# Antibody substitutions against a PAS domain protein

The target is a PAS domain S-box-containing protein from Cyclobacteriaceae.

Target sequence: MSYKTLVLTDLQQTIFWVNAGFQRMTGYAADYAIGKKPTFLQGVSTSEKVKCRIRNKLNTGNRVSEIITNYKKNGLAYDCLITIIPLFDSHQVITHYLALEREAA

Starting antibody Fv, numbered sequentially along each chain: VH: EVQLQQSGPELVKPGASVKISCKASGYTFTSHYMNWVKQSHGKSLEWIGDIDPADGDTSYNQKFKARATLTVDKSSSTAYMELRSLTSEDSAVYYCVKDNPLSPYLTWFDVWGTGTTVTVSS VL: DIVMTQSPASLAVSLGQRATISCRASKSVSYNGVDNLHWYQQKPGQPPKLLIYLAEFLESGVPVRFSGSGSGTDFTLNIHPVEEEDVATYYCQHNYLGRVTFGSGTKLEIK

Here is the predicted structure of the unmutated complex.
Amino acid sequence: MSYKTLVLTDLQQTIFWVNAGFQRMTGYAADYAIGKKPTFLQGVSTSEKVKCRIRNKLNTGNRVSEIITNYKKNGLAYDCLITIIPLFDSHQVITHYLALEREAA
Amino acid sequence: EVQLQQSGPELVKPGASVKISCKASGYTFTSHYMNWVKQSHGKSLEWIGDIDPADGDTSYNQKFKARATLTVDKSSSTAYMELRSLTSEDSAVYYCVKDNPLSPYLTWFDVWGTGTTVTVSS
Amino acid sequence: DIVMTQSPASLAVSLGQRATISCRASKSVSYNGVDNLHWYQQKPGQPPKLLIYLAEFLESGVPVRFSGSGSGTDFTLNIHPVEEEDVATYYCQHNYLGRVTFGSGTKLEIK
Repeated sequence: MSYKTLVLTDLQQTIFWVNAGFQRMTGYAADYAIGKKPTFLQGVSTSEKVKCRIRNKLNTGNRVSEIITNYKKNGLAYDCLITIIPLFDSHQVITHYLALEREAA
Repeated sequence: EVQLQQSGPELVKPGASVKISCKASGYTFTSHYMNWVKQSHGKSLEWIGDIDPADGDTSYNQKFKARATLTVDKSSSTAYMELRSLTSEDSAVYYCVKDNPLSPYLTWFDVWGTGTTVTVSS
Repeated sequence: DIVMTQSPASLAVSLGQRATISCRASKSVSYNGVDNLHWYQQKPGQPPKLLIYLAEFLESGVPVRFSGSGSGTDFTLNIHPVEEEDVATYYCQHNYLGRVTFGSGTKLEIK
């Protein structure tokens, strides 16, 4: 089954919305994730260098694509192929980030 | 469950007006735009306009702007579309439609109303 | 404004086979690498129903035999395998800052 996951966050990475693919990929329900930062997905194998590259690109207003190791609710590690784009309001101010995600094989 | 229940069919004379209601349930009415779409007998879909139920702000397709008025009643979670100066070309099914926005630039229509058939007879 | 052109206008497909429906936009519908293009199904006598949003994401409850692909200006809806319940008209749609356009529709029938 192809996993096609979307995560919407504010600029502080607080999750505002996820699509149905999120639970299929991660095991966490939407109502658990909404209001939290995605740190609950991270673990010992999550690379600090990858997290830093993501933050630097987003701070410059640019999209970013990375592979980051995350952890499902059942504790299994998975490599997440993630592309994050900034979303603008009608005044051209960045207000949110949209992450497009899938599990790498 | 999100539902958009529309008022029943209308049979009207040319030159008259019609006002269609759309009662929303299952979500926070003021957090999503309400859209209106015309479907000419079994085929083309045309967007009429939208309204922000939070403050009543509206946007219209220029084709309908002179004749359409969108309103809401927040207390009953009901949206309305009034269409004036009807002609036979206005005979169609009219839908209210809830959006699901990620931003002003990324949105789609996730729930459609039951539809209201308007027949304009000469 | 963007013109959405669907092809074919109608098609007949045998049960179990693949149906392929095309939608072309007169200008790119890509927003920062995300394609702002959506697919709706309308069965006879029913309102339209969302199938696919942002070109490729399935709405909750939609069978996986539906899939969307494409980018920029050229998009495809695929149904494989086609089942009897798939008899419907399919519409693509683009929404940008309150400017909403629909394709003209593609009617699918069983051969």

Every structure and binding outcome here comes from computation, not experiment.

## Light CDR-L1, CDR-L2 and nearby framework

Round 1 makes light Y31I, replacing a CDR-L1 tyrosine that hydrogen-bonds to the backbone of target F88. Which binds more tightly, the variant or the starting design?

Prediction: The starting design, by far. The variant has no reliable pose, perhaps because isoleucine's side chain cannot hydrogen-bond.

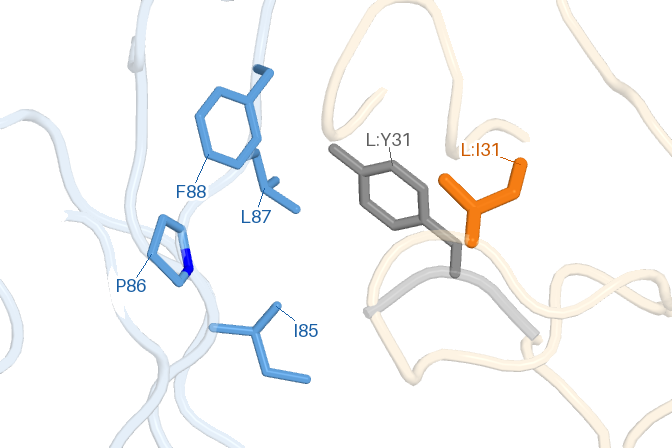
Light Y31I beside target I85 to F88, with the old side chain gray, the new one orange and target residues blue. In every panel, a dashed line is a polar contact in that particular model; the text counts only contacts that most of the models share.

Round 2 makes light N32I + Y53W. N32 packs against target I85 and hydrogen-bonds to R63 and the P86 backbone; framework Y53 touches target L6 and hydrogen-bonds to N19. Does binding go down?

Prediction: Yes, sharply, and the placement becomes uncertain. Either substitution could disturb a hydrogen bond.

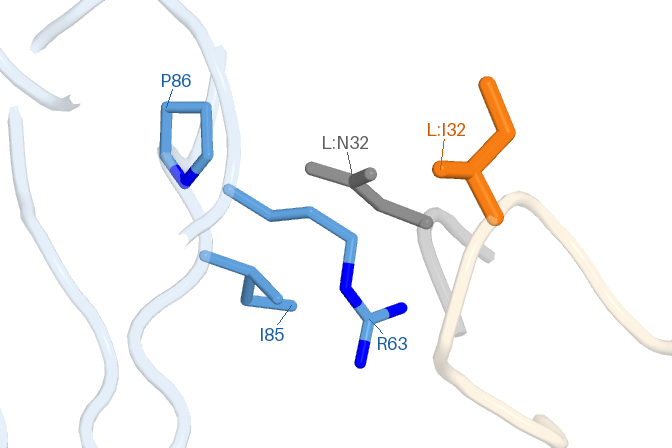
Light N32I near target R63, I85 and P86, overlaid on the earlier pose.

Round 3 makes light F57T in CDR-L2, where the ring rests against target strand residues K4, L6 and L100. Is this the better binder?

Prediction: No, much worse, with no dependable pose. Threonine probably covers too little of this largely nonpolar patch.

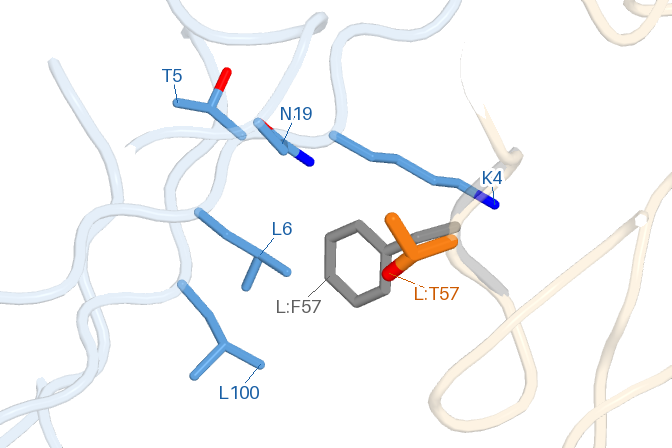
Light F57T near target K4, L6 and L100, overlaid on the earlier pose.

Round 4 makes light Y31Q, again replacing the partner of target F88. Is it an improvement?

Prediction: No, a regression, and the pose is unresolved. Glutamine can hydrogen-bond, but may lack tyrosine's reach and rigidity.

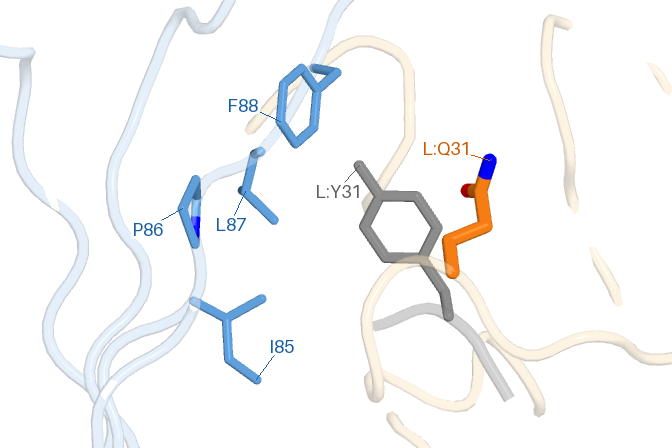
Light Y31Q beside target I85 to F88.

Round 5 makes light F57I, exchanging the ring against target K4, L6 and L100 for a branched side chain. Is binding diminished?

Prediction: Yes, greatly, with no trustworthy pose. Hydrophobicity alone seems insufficient, so the ring's size or flatness may matter.

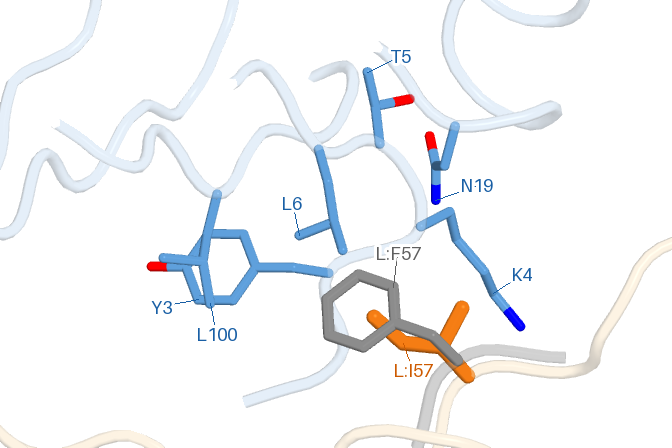
Light F57I near target K4, L6 and L100.

Round 6 makes heavy P104R + light Y31F. P104, in CDR-H3, lies against target D89, while Y31 bonds to target F88. Which binds more tightly, the variant or the best design so far?

Prediction: The best design so far, by a wide margin. The variant's placement is unclear. Losing either the tyrosine hydroxyl or proline's constraint on the loop could explain this.

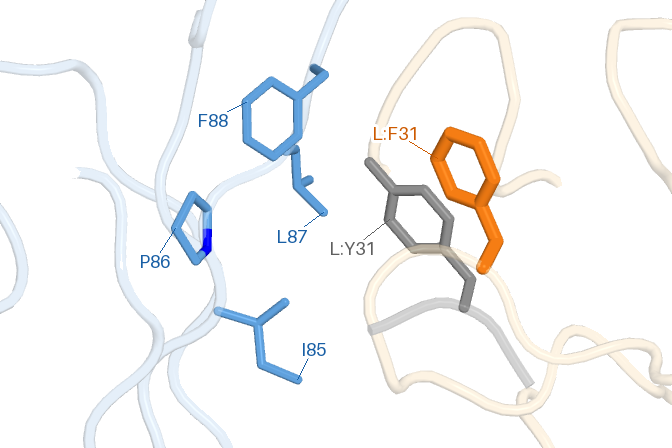
Light Y31F beside target I85 to F88.

Round 7 makes light Y53K, replacing the framework ring that meets target L6 and N19. Does binding go down?

Prediction: Yes, steeply, and no clear pose emerges. Flexible, charged lysine probably cannot reproduce tyrosine's combination of flat packing surface and hydroxyl.

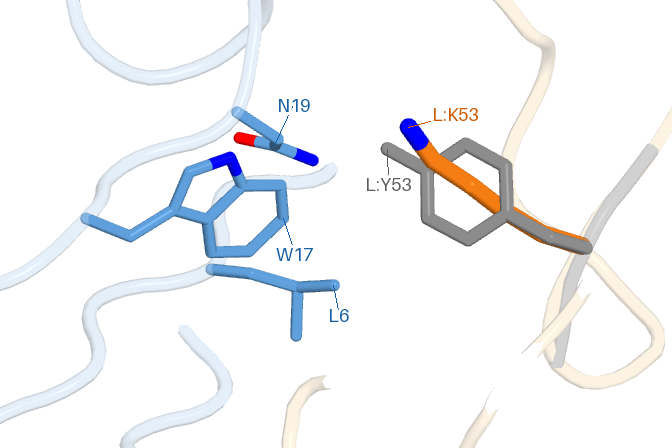
Light Y53K near target L6, W17 and N19, overlaid on the earlier pose.

Round 8 makes light E56W + F57Q. E56 forms a salt bridge with target K4, and F57 covers K4, L6 and L100. Is this the better binder?

Prediction: No, far worse, without a reliable pose. Both an acid and the phenyl ring are gone, and their effects cannot be separated.

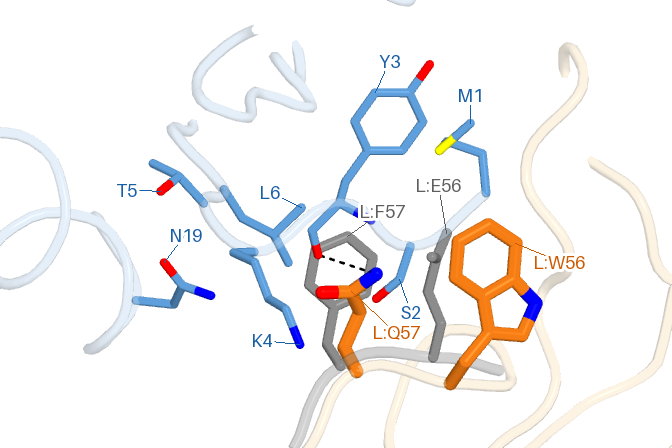
Light E56W + F57Q near target M1 to L6 and N19.

Round 9 makes light Y31M + E56Y, replacing the partners of target F88 and K4. Is it an improvement?

Prediction: No, a large regression with an uncertain pose. Methionine lacks the hydroxyl and tyrosine lacks the charge; either loss may contribute.

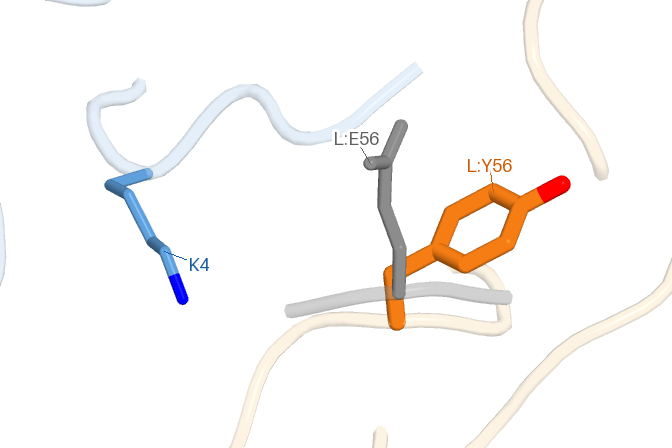
Light E56Y beside target K4.

Round 10 makes heavy P104A + light Y31L, changing the residues that meet target D89 and F88. Is binding diminished?

Prediction: Yes, severely, and the pose is undetermined. This fits a need for tyrosine at light 31, though alanine may also loosen CDR-H3.

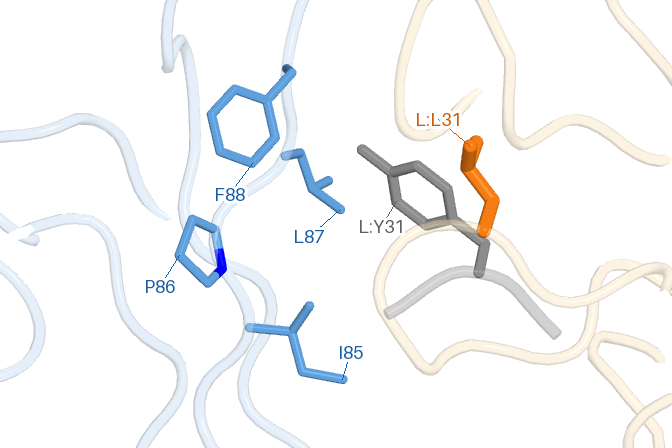
Light Y31L beside target I85 to F88.

## Heavy CDR-H3 and the light-chain loops

Round 11 makes heavy N100Q, lengthening an amide that only grazes target W17. Which binds more tightly, the variant or the best design so far?

Prediction: The variant, which replaces the starting design as the best so far. Q100 still just brushes W17, and light F57 loses touch with target L100, so the contacts do not explain the gain.

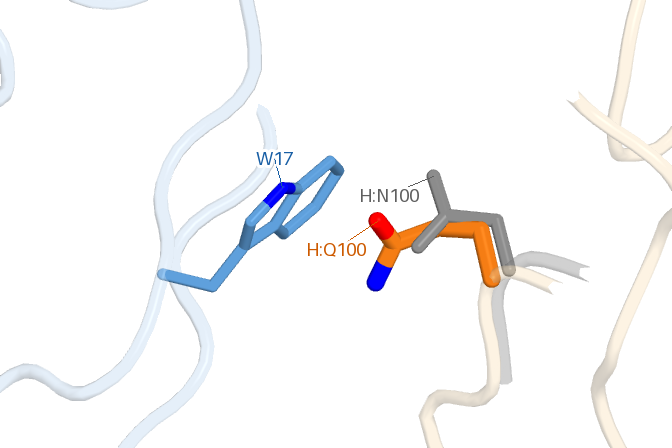
Heavy N100Q beside target W17.

Round 12 makes heavy S103T + light F57M. S103 lies against target L87, and F57 now meets target Y3, K4 and L6. Does binding go down?

Prediction: Yes, markedly, with no credible pose. Losing the ring is a plausible cause, but threonine's extra methyl could also crowd L87.

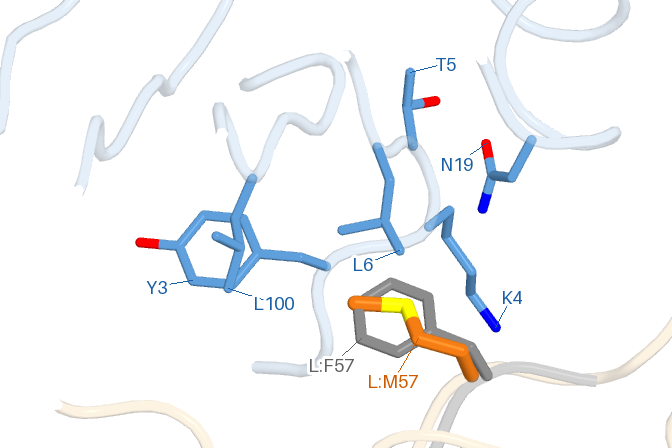
Light F57M near target Y3, K4 and L6.

Round 13 makes light N32Q + N36S. In the best design so far, N32 touches target I85 and bonds through its own backbone to R63; N36 has no steady target contact. Is this the better binder?

Prediction: Yes, and both substitutions are carried forward. Q32 keeps those contacts and restores the hydrogen bond to the target P86 backbone seen at the start. S36 makes no lasting contact, and heavy Y105 stops packing against target F88. The longer amide may reach the strand more easily, though neither substitution is tested alone.

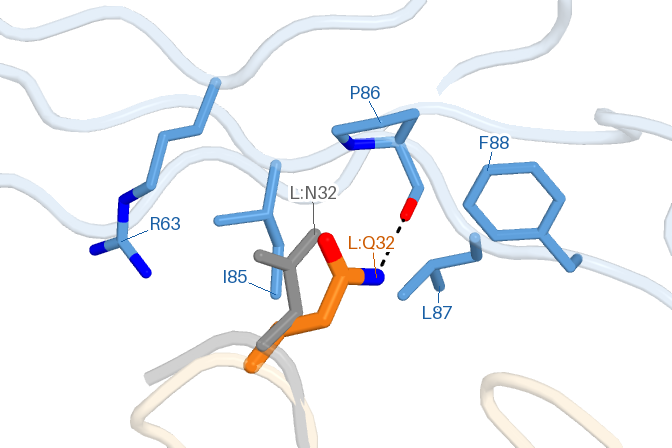
Light N32Q near target R63, I85 and P86.

Round 14 makes heavy Q100L + Y105R. Q100 by now packs against target W17, and Y105 hydrogen-bonds to target loop residue Q92. Is it an improvement?

Prediction: No, a regression. Heavy L100 still meets W17, but R105 finds no steady partner, and heavy L102 loses target W17 and L98. Light V34 and Y53 gain packing against target I85 and L6, respectively, which apparently does not offset the weakened CDR-H3 contacts.

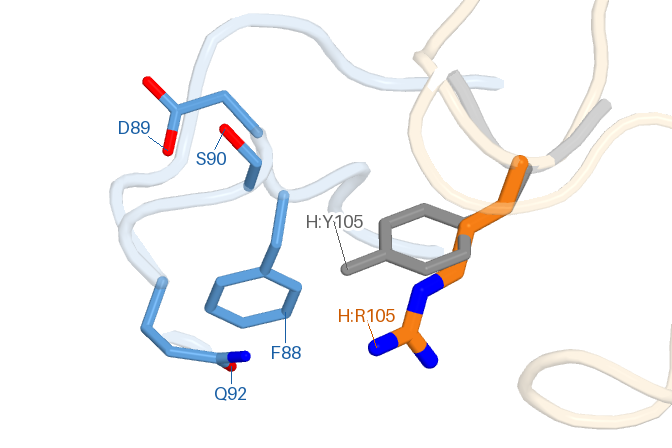
Heavy Y105R near target F88, D89, S90 and Q92.

Round 15 makes heavy P101R + T107S, at CDR-H3 positions with no persistent target contact. Is binding diminished?

Prediction: No, it is enhanced, and both substitutions are kept. Neither new residue steadily touches the target, so any effect is presumably indirect, perhaps through loop shape.

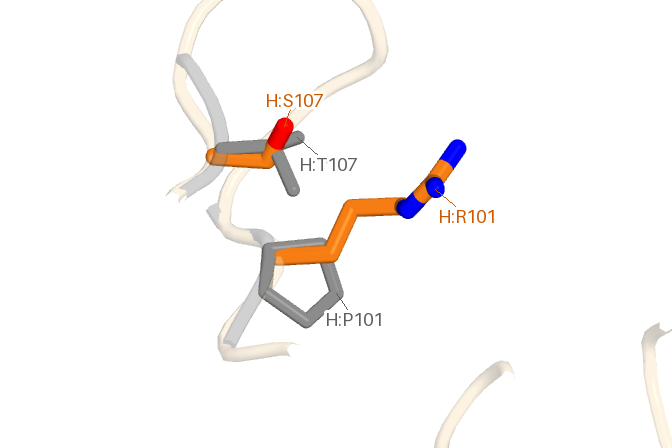
Heavy P101R + T107S, with no target residue close enough to draw.

## Light CDR-L3 and CDR-L1

Round 16 makes light N95S, at a CDR-L3 position without steady target contact. Which binds more tightly, the variant or the best design so far?

Prediction: Neither; they look about equivalent, so N95 stays. Serine also makes no lasting contact, which probably explains the similarity.

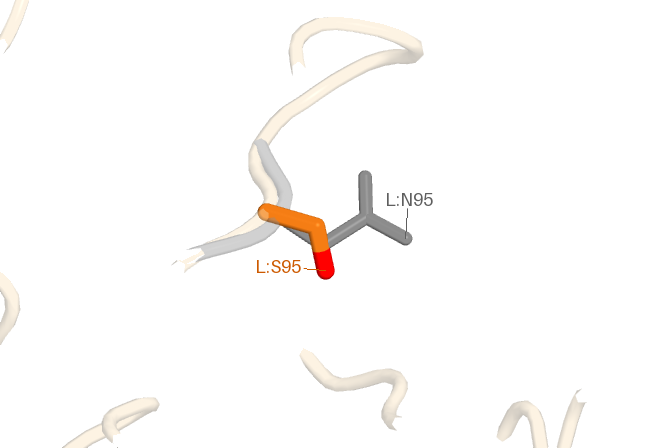
Light N95S, with no target residue close enough to draw.

Round 17 makes light D35N + R99Q, neutralizing residues in CDR-L1 and CDR-L3 that do not steadily touch the target. Does binding go down?

Prediction: No, it stays about level, and the pair is not kept. Neither amide engages the target, suggesting that removing these charges together matters little.

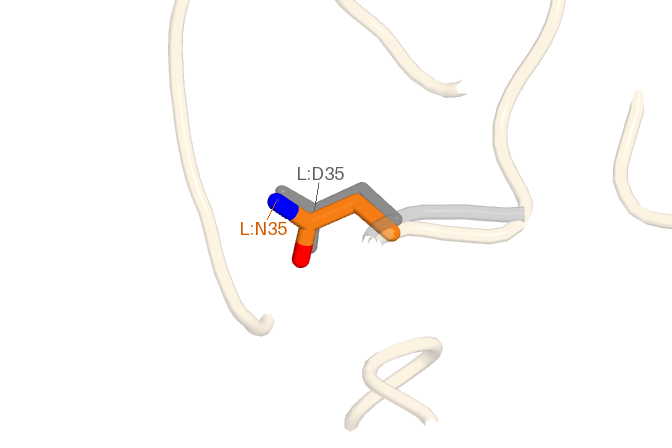
Light D35N, with no target residue close enough to draw.

## What the target wants from a binder

The best design overall comes from round 15 and carries heavy N100Q + P101R + T107S and light N32Q + N36S. It is predicted to bind far better than the start, with a confidently modelled interface.

Final sequence: VH: EVQLQQSGPELVKPGASVKISCKASGYTFTSHYMNWVKQSHGKSLEWIGDIDPADGDTSYNQKFKARATLTVDKSSSTAYMELRSLTSEDSAVYYCVKDQRLSPYLSWFDVWGTGTTVTVSS VL: DIVMTQSPASLAVSLGQRATISCRASKSVSYQGVDSLHWYQQKPGQPPKLLIYLAEFLESGVPVRFSGSGSGTDFTLNIHPVEEEDVATYYCQHNYLGRVTFGSGTKLEIK

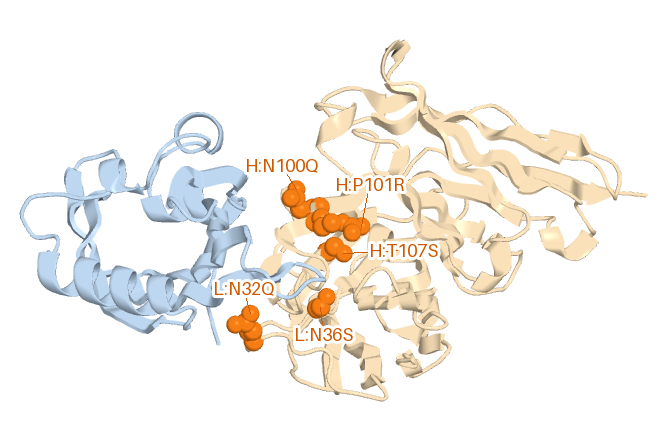
The final complex, with the target pale blue, the binder pale orange and side chains that differ from the start as orange spheres.

On the light chain, the predictions favor tyrosine at 31 for the target F88 backbone, tyrosine at 53 for target N19, and phenylalanine at 57 against target Y3, K4 and L6. They favor glutamine at 32, tested alongside serine at 36, where it meets target R63, I85 and P86. Light V34 adds nonpolar contact with target L100.

On the heavy chain, they favor glutamine at 100 beside target W17. Hydrophobic L102 covers target L8, W17 and L98, and W108 also meets W17, though neither is varied. Small S103 and rigid P104 sit against target L87 and D89, while Y105 hydrogen-bonds to target Q92.

Above all, the predictions argue against replacing the aromatic residues at light 31, 53 and 57. The case for keeping light E56 and heavy S103, P104 and Y105 is weaker, since they change only in pairs. The predicted gains come from lengthening amides and adjusting loop positions that make little direct contact, with the aromatic anchors left in place.